# Substitutions in a minibinder against N-acetyl-gamma-glutamyl-phosphate reductase

Target, from unclassified Gammaproteobacteria: MNKKYHIALIGGRGFVGQEVVKLIDNHPYFQLSQIFSTTNAGQKIKNYKKNKNLEFTELDSNMENINSNIDIVILALPNGQSKKIVSYLDRNFRDQIIIDISSDHRFDDDWTYRLPEITNVDKLPKKISNPGCYATAMQLMLAPIKQNIINQVSIMGVSGYSGAGSSPNDKNDIERLKGNILAYSLSNHLHELEVRKHCYEYLNFTPHVANFFRGILTTAHIQLNESITQNSLLDLFEEFYENKPLIQTNRSIPMITDAVNKHIACIGGFSLDESKTQLRLCCSIDNLLKGAATQVIQNLNYACQFNETLGIEYE

Starting binder, 68 residues: DRALQRALREAAREMRRIYARMSPEDREWYARMAGRNRRTLAGIDPGDRRARAKQNLRFLRRAIRLFQ

A model of the two together, with the target as the first chain:
């Protein structure tokens, strides 16, 4: 594995894009060659020590300034903006790997939606749709027991306001968040639809945003088709994630601080009612890392046939 | 590799302390986890000592979290 992969990052100014830059900086075989932003063009990039002089560039309207030697394109644009760029890449490049951080391709069967620890794929992917942050936390809780679930699953989630992006909106308004937790999108959240498509159809998700910068806690209420003990559930999750080093299972209820600024997901609680058929459990992740940038690197490692955690420091 | 071997020894020592106070049921559970770890190790090149050490360290850390 001697090849260096040249990466173009399109839309790299945001919170997730900058976490991706840090991970590329630490990767032995990935090199950031171009980073595009309309608003920051001409400014030097931060967080990339391999080339401290690298600057943001404005992507030309005809997109001709994407270099011909680019092996990997990472799309880190707001939802709704990736398709025109993908159309250009499809016409003008042959062997690129494309990964889209946005929701734009998560429902497109021509793309590989891959949650690294749970998604099985038949071939090495060229077009990868990166899972959403809440959707990641939800699927990590559901996948090990999916065959045992009956009826609706209800999941409540709380996220730091960085999940609403850097552009001002109602969900990242610090004055509204002061002393507060804001429920939103109670029946139409894209990550609810995403989990319904890729994991479990009968899901109700209630998202909330709170007054901290980063982190996610999700709590699931699950009805099981037969009784089970807490120890059996823990053993099942330990077995399912045995070879998945970024997933930690605990008896205790995880806190957001267990996962913030780390590449891991923490699953725990495993609370059962007296019948042992009504399960509650929690998952905590960093929404910018395991919920986003960490999975970008895991998926690119897979597509390039590297060890999936190459360049990712954990534990 | 020195750091990896030190971490492995420390984890092994901690797990021995935990094991000494575990119930018979938890010891049987630990044995099942150890069995799965041995099967995973069987799929790793016997000559790749670093990969095998990493797998054992990961196993011990998981067991410590579960049984502490």
């Amino acid at each position: 594995m001697n090849k260096k992969y040249h990466i173009a990052l399109i839309g790299g100014r945001g919170f997730v894009g900058q976490e991706v830059v840090k991970l590329i900086d630490n990767h032995p075989y990935f090199q950031l060659s171009q980073i595009f932003s309309t608003t920051n063009a001409g400014q030097k990039i931060k967080n990339y020590k391999k080339n401290k002089n690298l600057e943001f560039t404005e992507l030309d309207s005809n997109m001709e300034n994407i270099n011909s030697n680019i092996d990997i394109v990472i799309l880190a644009l707001p939802n709704g903006q990736s398709k025109k760029i993908v159309s250009y890449l499809d016409r003008n490049f042959r062997d690129q790997i494309i990964i889209d951080i946005s929701s734009d391709h998560r429902f497109d069967d021509d793309w590989t939606y891959r949650l690294p620890e749970i998604t099985n794929v038949d071939k090495l992917p060229k077009k990868i749709s990166n899972p959403g942050c809440y959707a990641t936390a939800m699927q990590l809780m559901l996948a090990p027991i999916k065959q045992n679930i009956i009826n609706q699953v209800s999941i409540m989630g709380v996220s730091g306001y960085s999940g609403a992006g850097s552009s001002p909106n109602d969900k990242n308004d610090i004055e509204r968040l002061k002393g507060n937790i804001l429920a939103y999108s109670l029946s139409n959240h894209l990550h609810e639809l995403e989990v319904r498509k890729h994991c479990y159809e009968y899901l109700n998700f209630t998202p909330h945003v709170a007054n901290f910068f980063r982190g996610i806690l999700t709590t699931a209420h699950i009805q099981l088709n037969e009784s089970i003990t807490q120890n059996s559930l823990l053993d099942l999750f330990e077995e399912f994630y045995e070879n998945k080093p970024l997933i930690q299972t605990n008896r205790s209820i995880p806190m957001i601080t267990d996962a913030v600024n780390k590449h891991i997901a923490c699953i725990g609680g495993f609370s059962l009612d007296e019948s042992k058929t009504q399960l509650r459990l929690c998952c905590s992740i960093d929404n910018l890392l395991k919920g986003a940038a960490t999975q970008v690197i895991q998926n690119l490692n897979y597509a390039c046939q590297f060890n999936e955690t190459l360049g990712i420091e954990y534990e | 590799d020195r750091a990896l071997q030190r971490a492995l020894r420390e984890a092994a020592r901690e797990m021995r302390r935990i094991y000494a106070r575990m119930s018979p049921e938890d010891r049987e559970w630990y044995a099942r986890m150890a069995g799965r770890n041995r099967r995973t190790l069987a799929g790793i090149d016997p000559g790749d000592r670093r990969a095998r050490a990493k797998q054992n360290l990961r196993f011990l850390r998981r067991a410590i979290r579960l049984f502490q």

The target site includes a helix bearing Asn231, Leu234, Asp235, Glu238, Glu239 and Tyr241, then a loop containing Glu242 and a strand leading to Arg251. The binder meets it with helices 2 and 3. Residues numbered above 68 belong to the target.

All structures and effects on binding are computed, not measured. Each round modifies the current lead, initially the starting binder.

## Round 1

Are p.Arg36Ser and p.Gln55Leu tolerated without loss of affinity?

Prediction: No, computed affinity falls sharply, and the current lead stays. Binder Arg36, on helix 2, forms salt bridges with target Asp235 and Glu242, which short, neutral serine cannot replace. Binder Gln55 has no steady contact, so losing the arginine is the likelier cause.

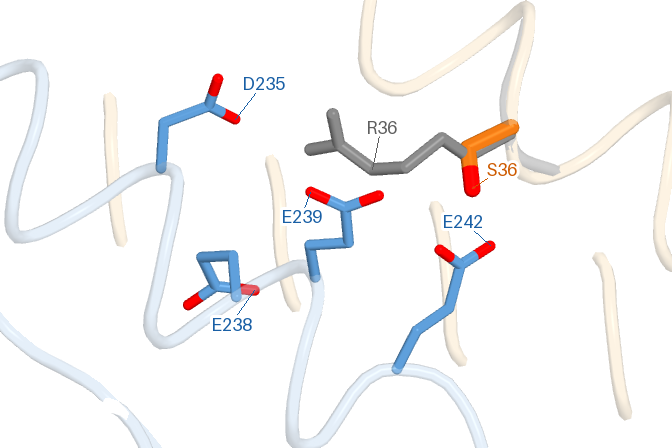
The p.Arg36Ser variant overlaid on the earlier pose, with the old side chain gray, the new one orange, and target Asp235, Glu238, Glu239 and Glu242 blue. Each close-up shows one of several predicted models, with close polar atoms joined by dashes; the text counts only contacts that most of the models share.

## Round 2

Would a variant with p.Ser23Asp, p.Gly35Ala and p.Thr40Arg bind better or worse than the current lead?

Prediction: Worse in the model, so it is dropped. Binder Ser23, in a loop, and Gly35, on helix 2, make no lasting contact, while Thr40 only grazes target Glu242 and Asn243. The variant cannot be placed reliably, and the contacts leave the loss unexplained.

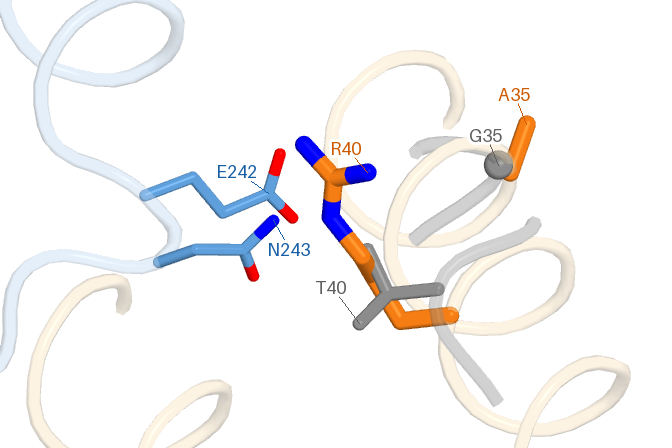
The p.Thr40Arg and p.Gly35Ala substitutions, with target Glu242 and Asn243.

## Round 3

Is the pair p.Arg58Phe and p.Arg65Ser expected to enhance or reduce affinity?

Prediction: It is expected to reduce affinity greatly and is discarded. On binder helix 3, Arg58 hydrogen-bonds to the backbone of target Tyr241, Glu242 and Lys244, while Arg65 rests against target Gln248. Phenylalanine cannot donate those bonds and serine has little reach, so either could be responsible.

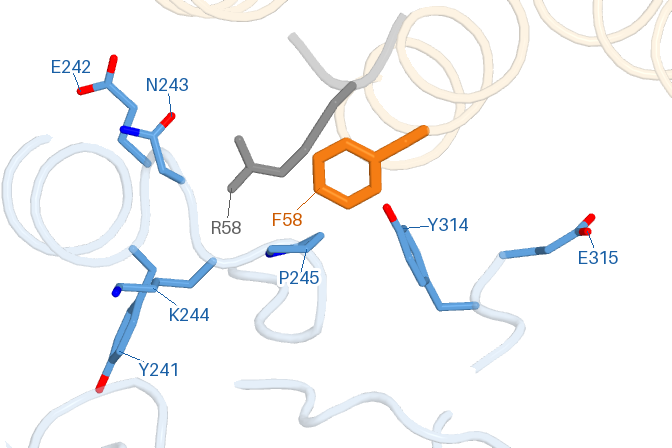
The p.Arg58Phe substitution beside target Tyr241 through Pro245.

## Round 4

Is p.Leu66Ala a gain or a loss for binding?

Prediction: A computed loss, so leucine stays. Binder Leu66, on helix 3, lies against target Leu234, and its backbone hydrogen-bonds to target Arg251. Alanine could still make a backbone bond, which suggests that the missing hydrophobic bulk matters.

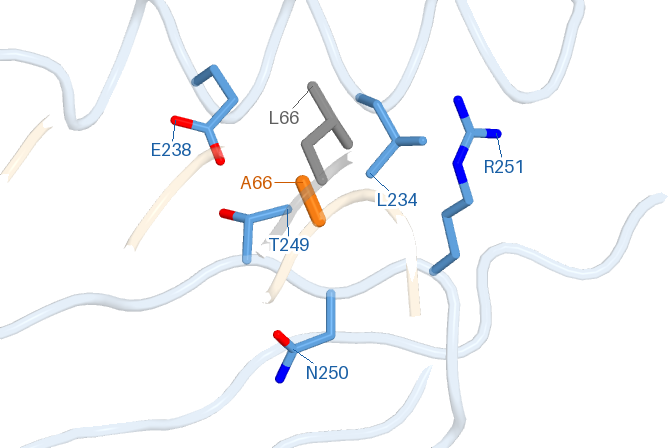
The p.Leu66Ala substitution among target Leu234, Glu238 and Arg251.

## Round 5

Does p.Asp26Tyr with p.Arg58Tyr rate as positive, negative or null for affinity?

Prediction: Positive in the model, and this variant becomes the current lead. On binder helix 2, Asp26 only brushes target Asn231 and Arg251, whereas Tyr26 hydrogen-bonds to Arg251. Binder Tyr58 keeps the bonds to the backbone of target Tyr241 and Glu242, loses the one to Lys244, and lies against Glu242 and Pro245. Its hydroxyl may supply what phenylalanine lacks, but neither substitution is tested alone.

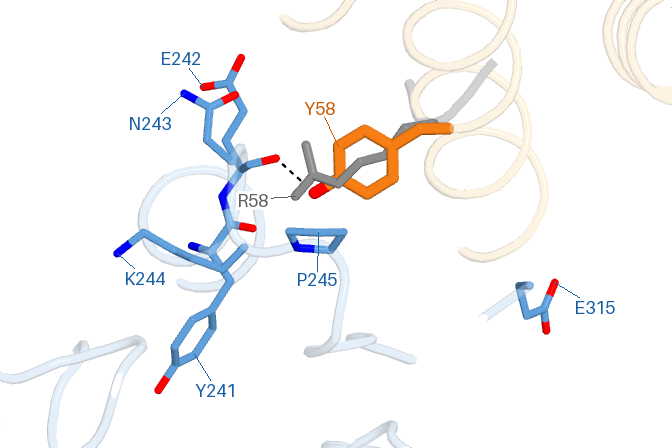
The p.Arg58Tyr substitution beside target Tyr241, Glu242 and Pro245.

## Round 6

Do p.Arg61His, p.Arg62Glu and p.Leu66Phe improve recognition of the target?

Prediction: No, modelled recognition is far worse, and none is kept. On binder helix 3, Arg61 and Arg62 form salt bridges with target Glu315 and Glu238, respectively. Histidine is mostly neutral, glutamate would probably repel Glu238, and phenylalanine may crowd target Leu234. These effects cannot be separated.

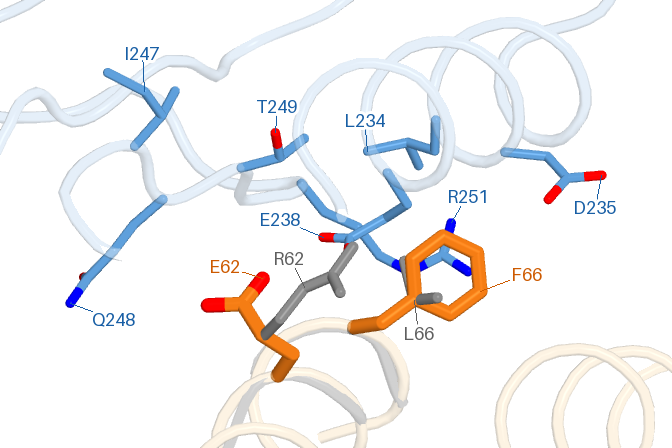
The p.Leu66Phe and p.Arg62Glu substitutions overlaid on the earlier pose, near target Leu234, Glu238 and Ile247.

## Round 7

Are p.Tyr26Arg, p.Arg36Asn and p.Arg62Asn tolerated without loss of affinity?

Prediction: No, much of the predicted affinity is lost, and the current lead stands. Neutral asparagines cannot reproduce the salt bridges from binder Arg36 to target Glu242 and from binder Arg62 to target Glu238. The new Arg26 may also repel target Arg251, the tyrosine's hydrogen-bond partner.

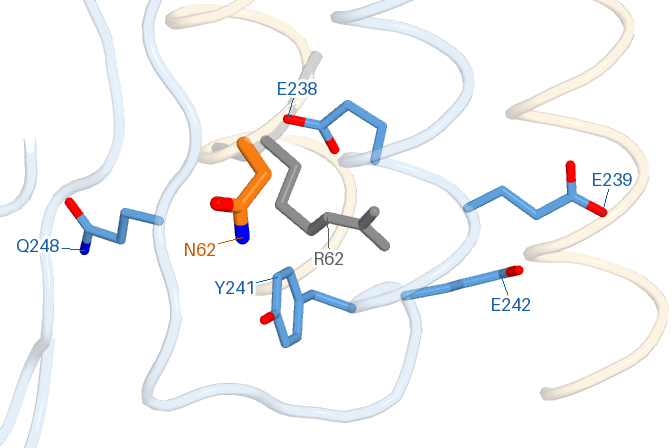
The p.Arg62Asn substitution overlaid on the earlier pose, near target Glu238, Tyr241 and Glu242.

## Round 8

Would a variant with p.Arg36His and p.Arg62Gln bind better or worse than the current lead?

Prediction: Far worse in the model, so both arginines remain. Histidine and glutamine can hydrogen-bond, but are shorter and largely uncharged. Polarity alone seems insufficient opposite target Glu242 and Glu238, although each position's share is unknown.

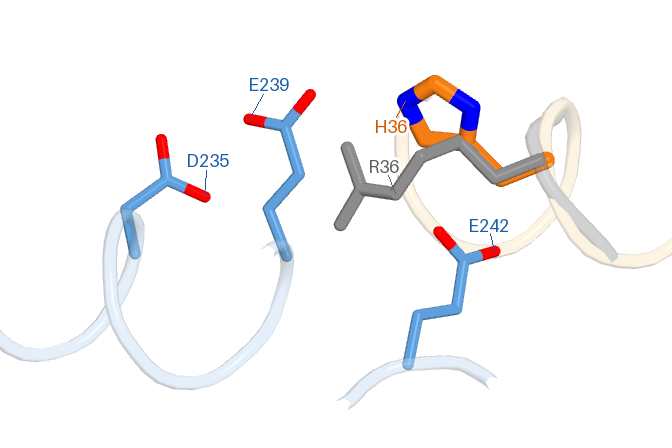
The p.Arg36His substitution overlaid on the earlier pose, near target Asp235, Glu239 and Glu242.

## Round 9

Are p.Thr40Lys, p.Tyr58Trp and p.Leu66Met together expected to enhance or reduce affinity?

Prediction: A large reduction is expected, and all are set aside. Binder Thr40 is peripheral. Bulkier tryptophan lacks the hydroxyl with which Tyr58 can bond to the target backbone, and flexible methionine may fit target Leu234 less snugly than leucine. Without a dependable pose, these explanations remain tentative.

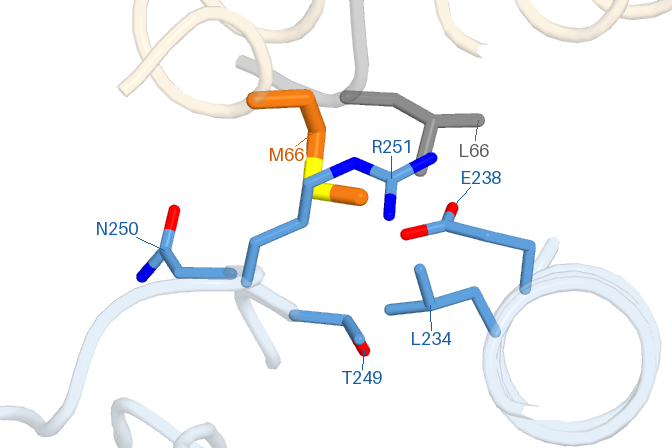
The p.Leu66Met substitution among target Leu234, Glu238 and Thr249.

## Round 10

Is p.Trp29Leu a gain or a loss for binding?

Prediction: A large computed gain, and the variant becomes the current lead. Binder Trp29, on helix 2, contacts target Asn231, Leu234 and Asp235, hydrogen-bonding to the last. Leucine keeps only the packing against Leu234 and Asp235.

Elsewhere, binder Tyr26 settles against target Asn231 and Arg251, and binder Arg32 against target Asp235, while binder Tyr58 loses its bond to Tyr241 and Leu66 its contact with Leu234. The smaller side chain may let helix 2 seat better, outweighing those losses.

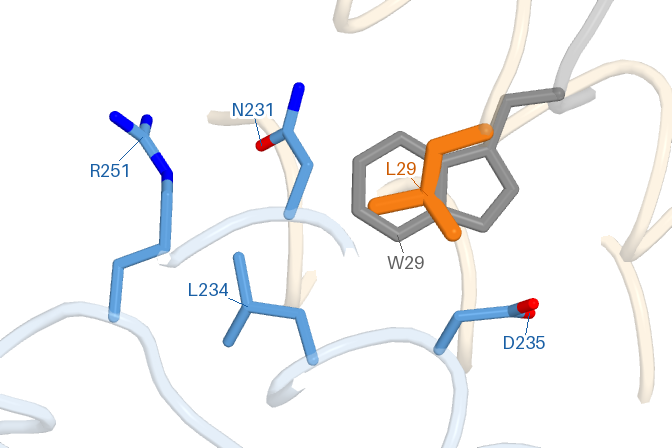
The p.Trp29Leu substitution facing target Asn231, Leu234, Asp235 and Arg251.

## Round 11

Do p.Arg61His, p.Arg62Val and p.Arg65Gln together rate as positive, negative or null for affinity?

Prediction: Strongly negative in the model, so the current lead is unchanged. In that lead, binder Arg62 pairs with target Glu238 and hydrogen-bonds to the backbone of Tyr241 and Ile247, which valine's side chain cannot do. Binder Arg61 scarcely reaches target Glu315, but Arg65 hydrogen-bonds to target Gln248, so shortening it may add to the loss.

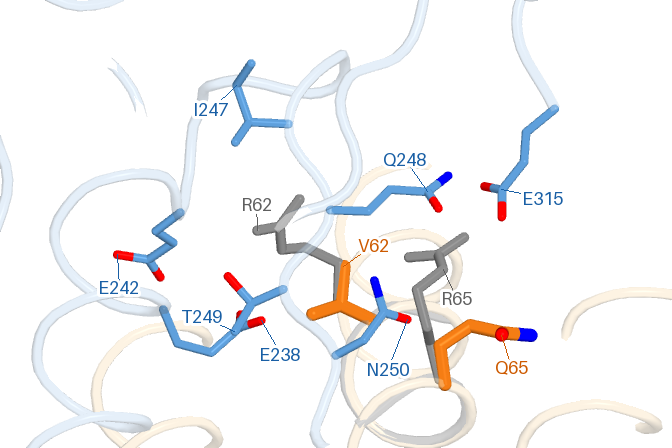
The p.Arg62Val and p.Arg65Gln substitutions overlaid on the earlier pose, near target Glu238, Ile247 and Gln248.

## Round 12

Do p.Gln5Arg, p.Glu25Asp and p.Tyr26Asp improve recognition of the target?

Prediction: Yes, modelled recognition improves, and all three enter the current lead. Binder Asp26 trades tyrosine's contacts for a salt bridge with target Arg251 and a hydrogen bond to Asn231. The same aspartate hardly engages in the starting binder, so its value probably depends on its neighbours.

Binder residue 25 keeps its backbone bond to target Asn231, and residue 5, on helix 1, still has no steady contact. Binder Leu29 gains contact with Asn231 and Leu66 with Leu234, while Phe67 and Gln68 lose their backbone bonds to Arg251. No single substitution can be credited.

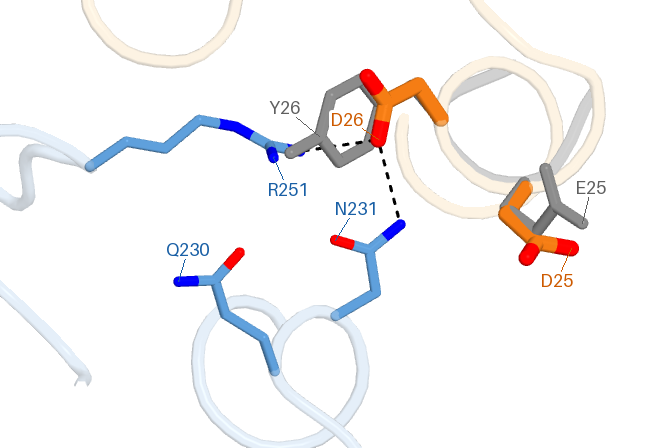
The p.Tyr26Asp and p.Glu25Asp substitutions beside target Gln230, Asn231 and Arg251.

## Round 13

Are p.Ser23Asp and p.Tyr30Phe tolerated without loss of affinity?

Prediction: Yes, computed affinity is about the same, though neither is carried forward. Neither binder position steadily touches the target before or after, which probably explains the tolerance. Binder Leu66 loses a contact with target Glu238 at no evident cost.

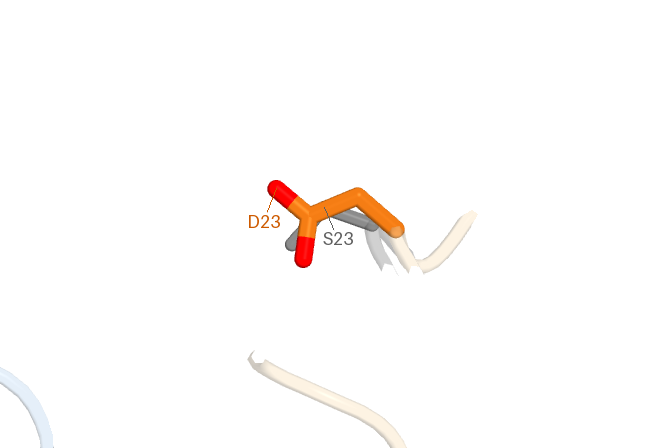
The p.Ser23Asp substitution, with no target residue near enough to draw.

## Round 14

Would a variant with p.Asp26Glu and p.Phe67Tyr bind better or worse than the current lead?

Prediction: Far worse in the model, and it is dropped. Binder Glu26 keeps the charge but loses the salt bridge with target Arg251 and the hydrogen bond to Asn231. Binder Tyr67 leans on Arg251, which Phe67 only skims. Glutamate may be too long, or tyrosine may compete for that arginine.

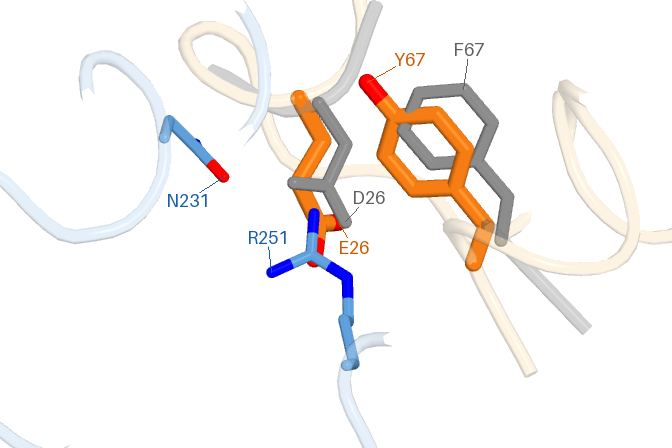
The p.Asp26Glu and p.Phe67Tyr substitutions beside target Asn231 and Arg251.

## Round 15

Is p.Arg62Gln with p.Phe67Pro expected to enhance or reduce affinity?

Prediction: A steep reduction is expected, so neither is adopted. Glutamine cannot maintain the salt bridge from binder Arg62 to target Glu238 and may fall short of the target backbone. Proline could also distort the end of binder helix 3, next to Leu66.

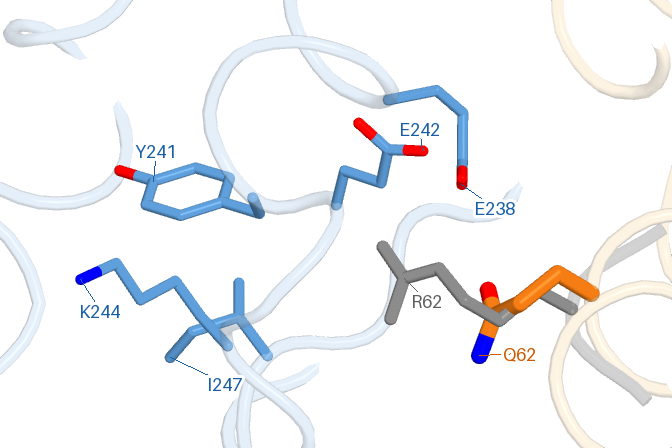
The p.Arg62Gln substitution overlaid on the earlier pose, near target Glu238, Tyr241 and Ile247.

## What the predictions favor

The best design comes from round 12. It carries p.Gln5Arg, p.Glu25Asp, p.Trp29Leu and p.Arg58Tyr, and is predicted to bind far better than the starting binder.

Final binder: DRALRRALREAAREMRRIYARMSPDDRELYARMAGRNRRTLAGIDPGDRRARAKQNLYFLRRAIRLFQ

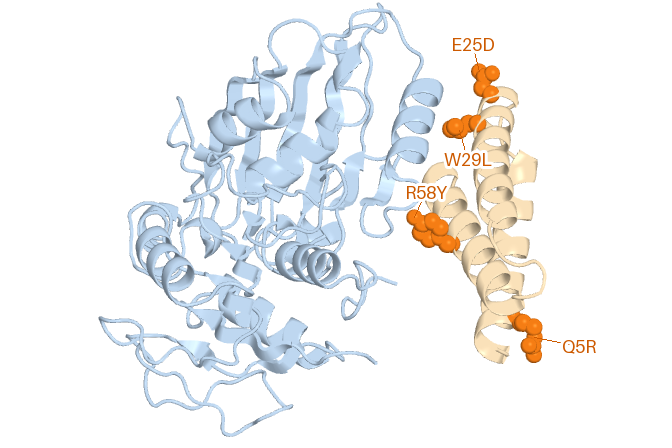
The final complex, with the target pale blue, the binder pale orange and side chains that differ from the start as orange spheres.

The predictions favor arginines opposite the target's acidic residues: binder Arg32 and Arg36 at Asp235, Arg61 at Glu315, and Arg62 at Glu238 and the nearby backbone. Binder Arg65 adds a hydrogen bond to target Gln248.

Around target Leu234, they favor medium-sized hydrophobic side chains. Single substitutions support leucine over tryptophan at binder position 29 and over alanine at 66. Less directly, they support binder Tyr58 against the target loop and Asp26 between target Asn231 and Arg251.

They disfavor neutral replacements for binder Arg36, neutral or acidic ones for Arg62, phenylalanine or tryptophan at 58, and glutamate or arginine at 26, although each of these is tested only alongside other substitutions.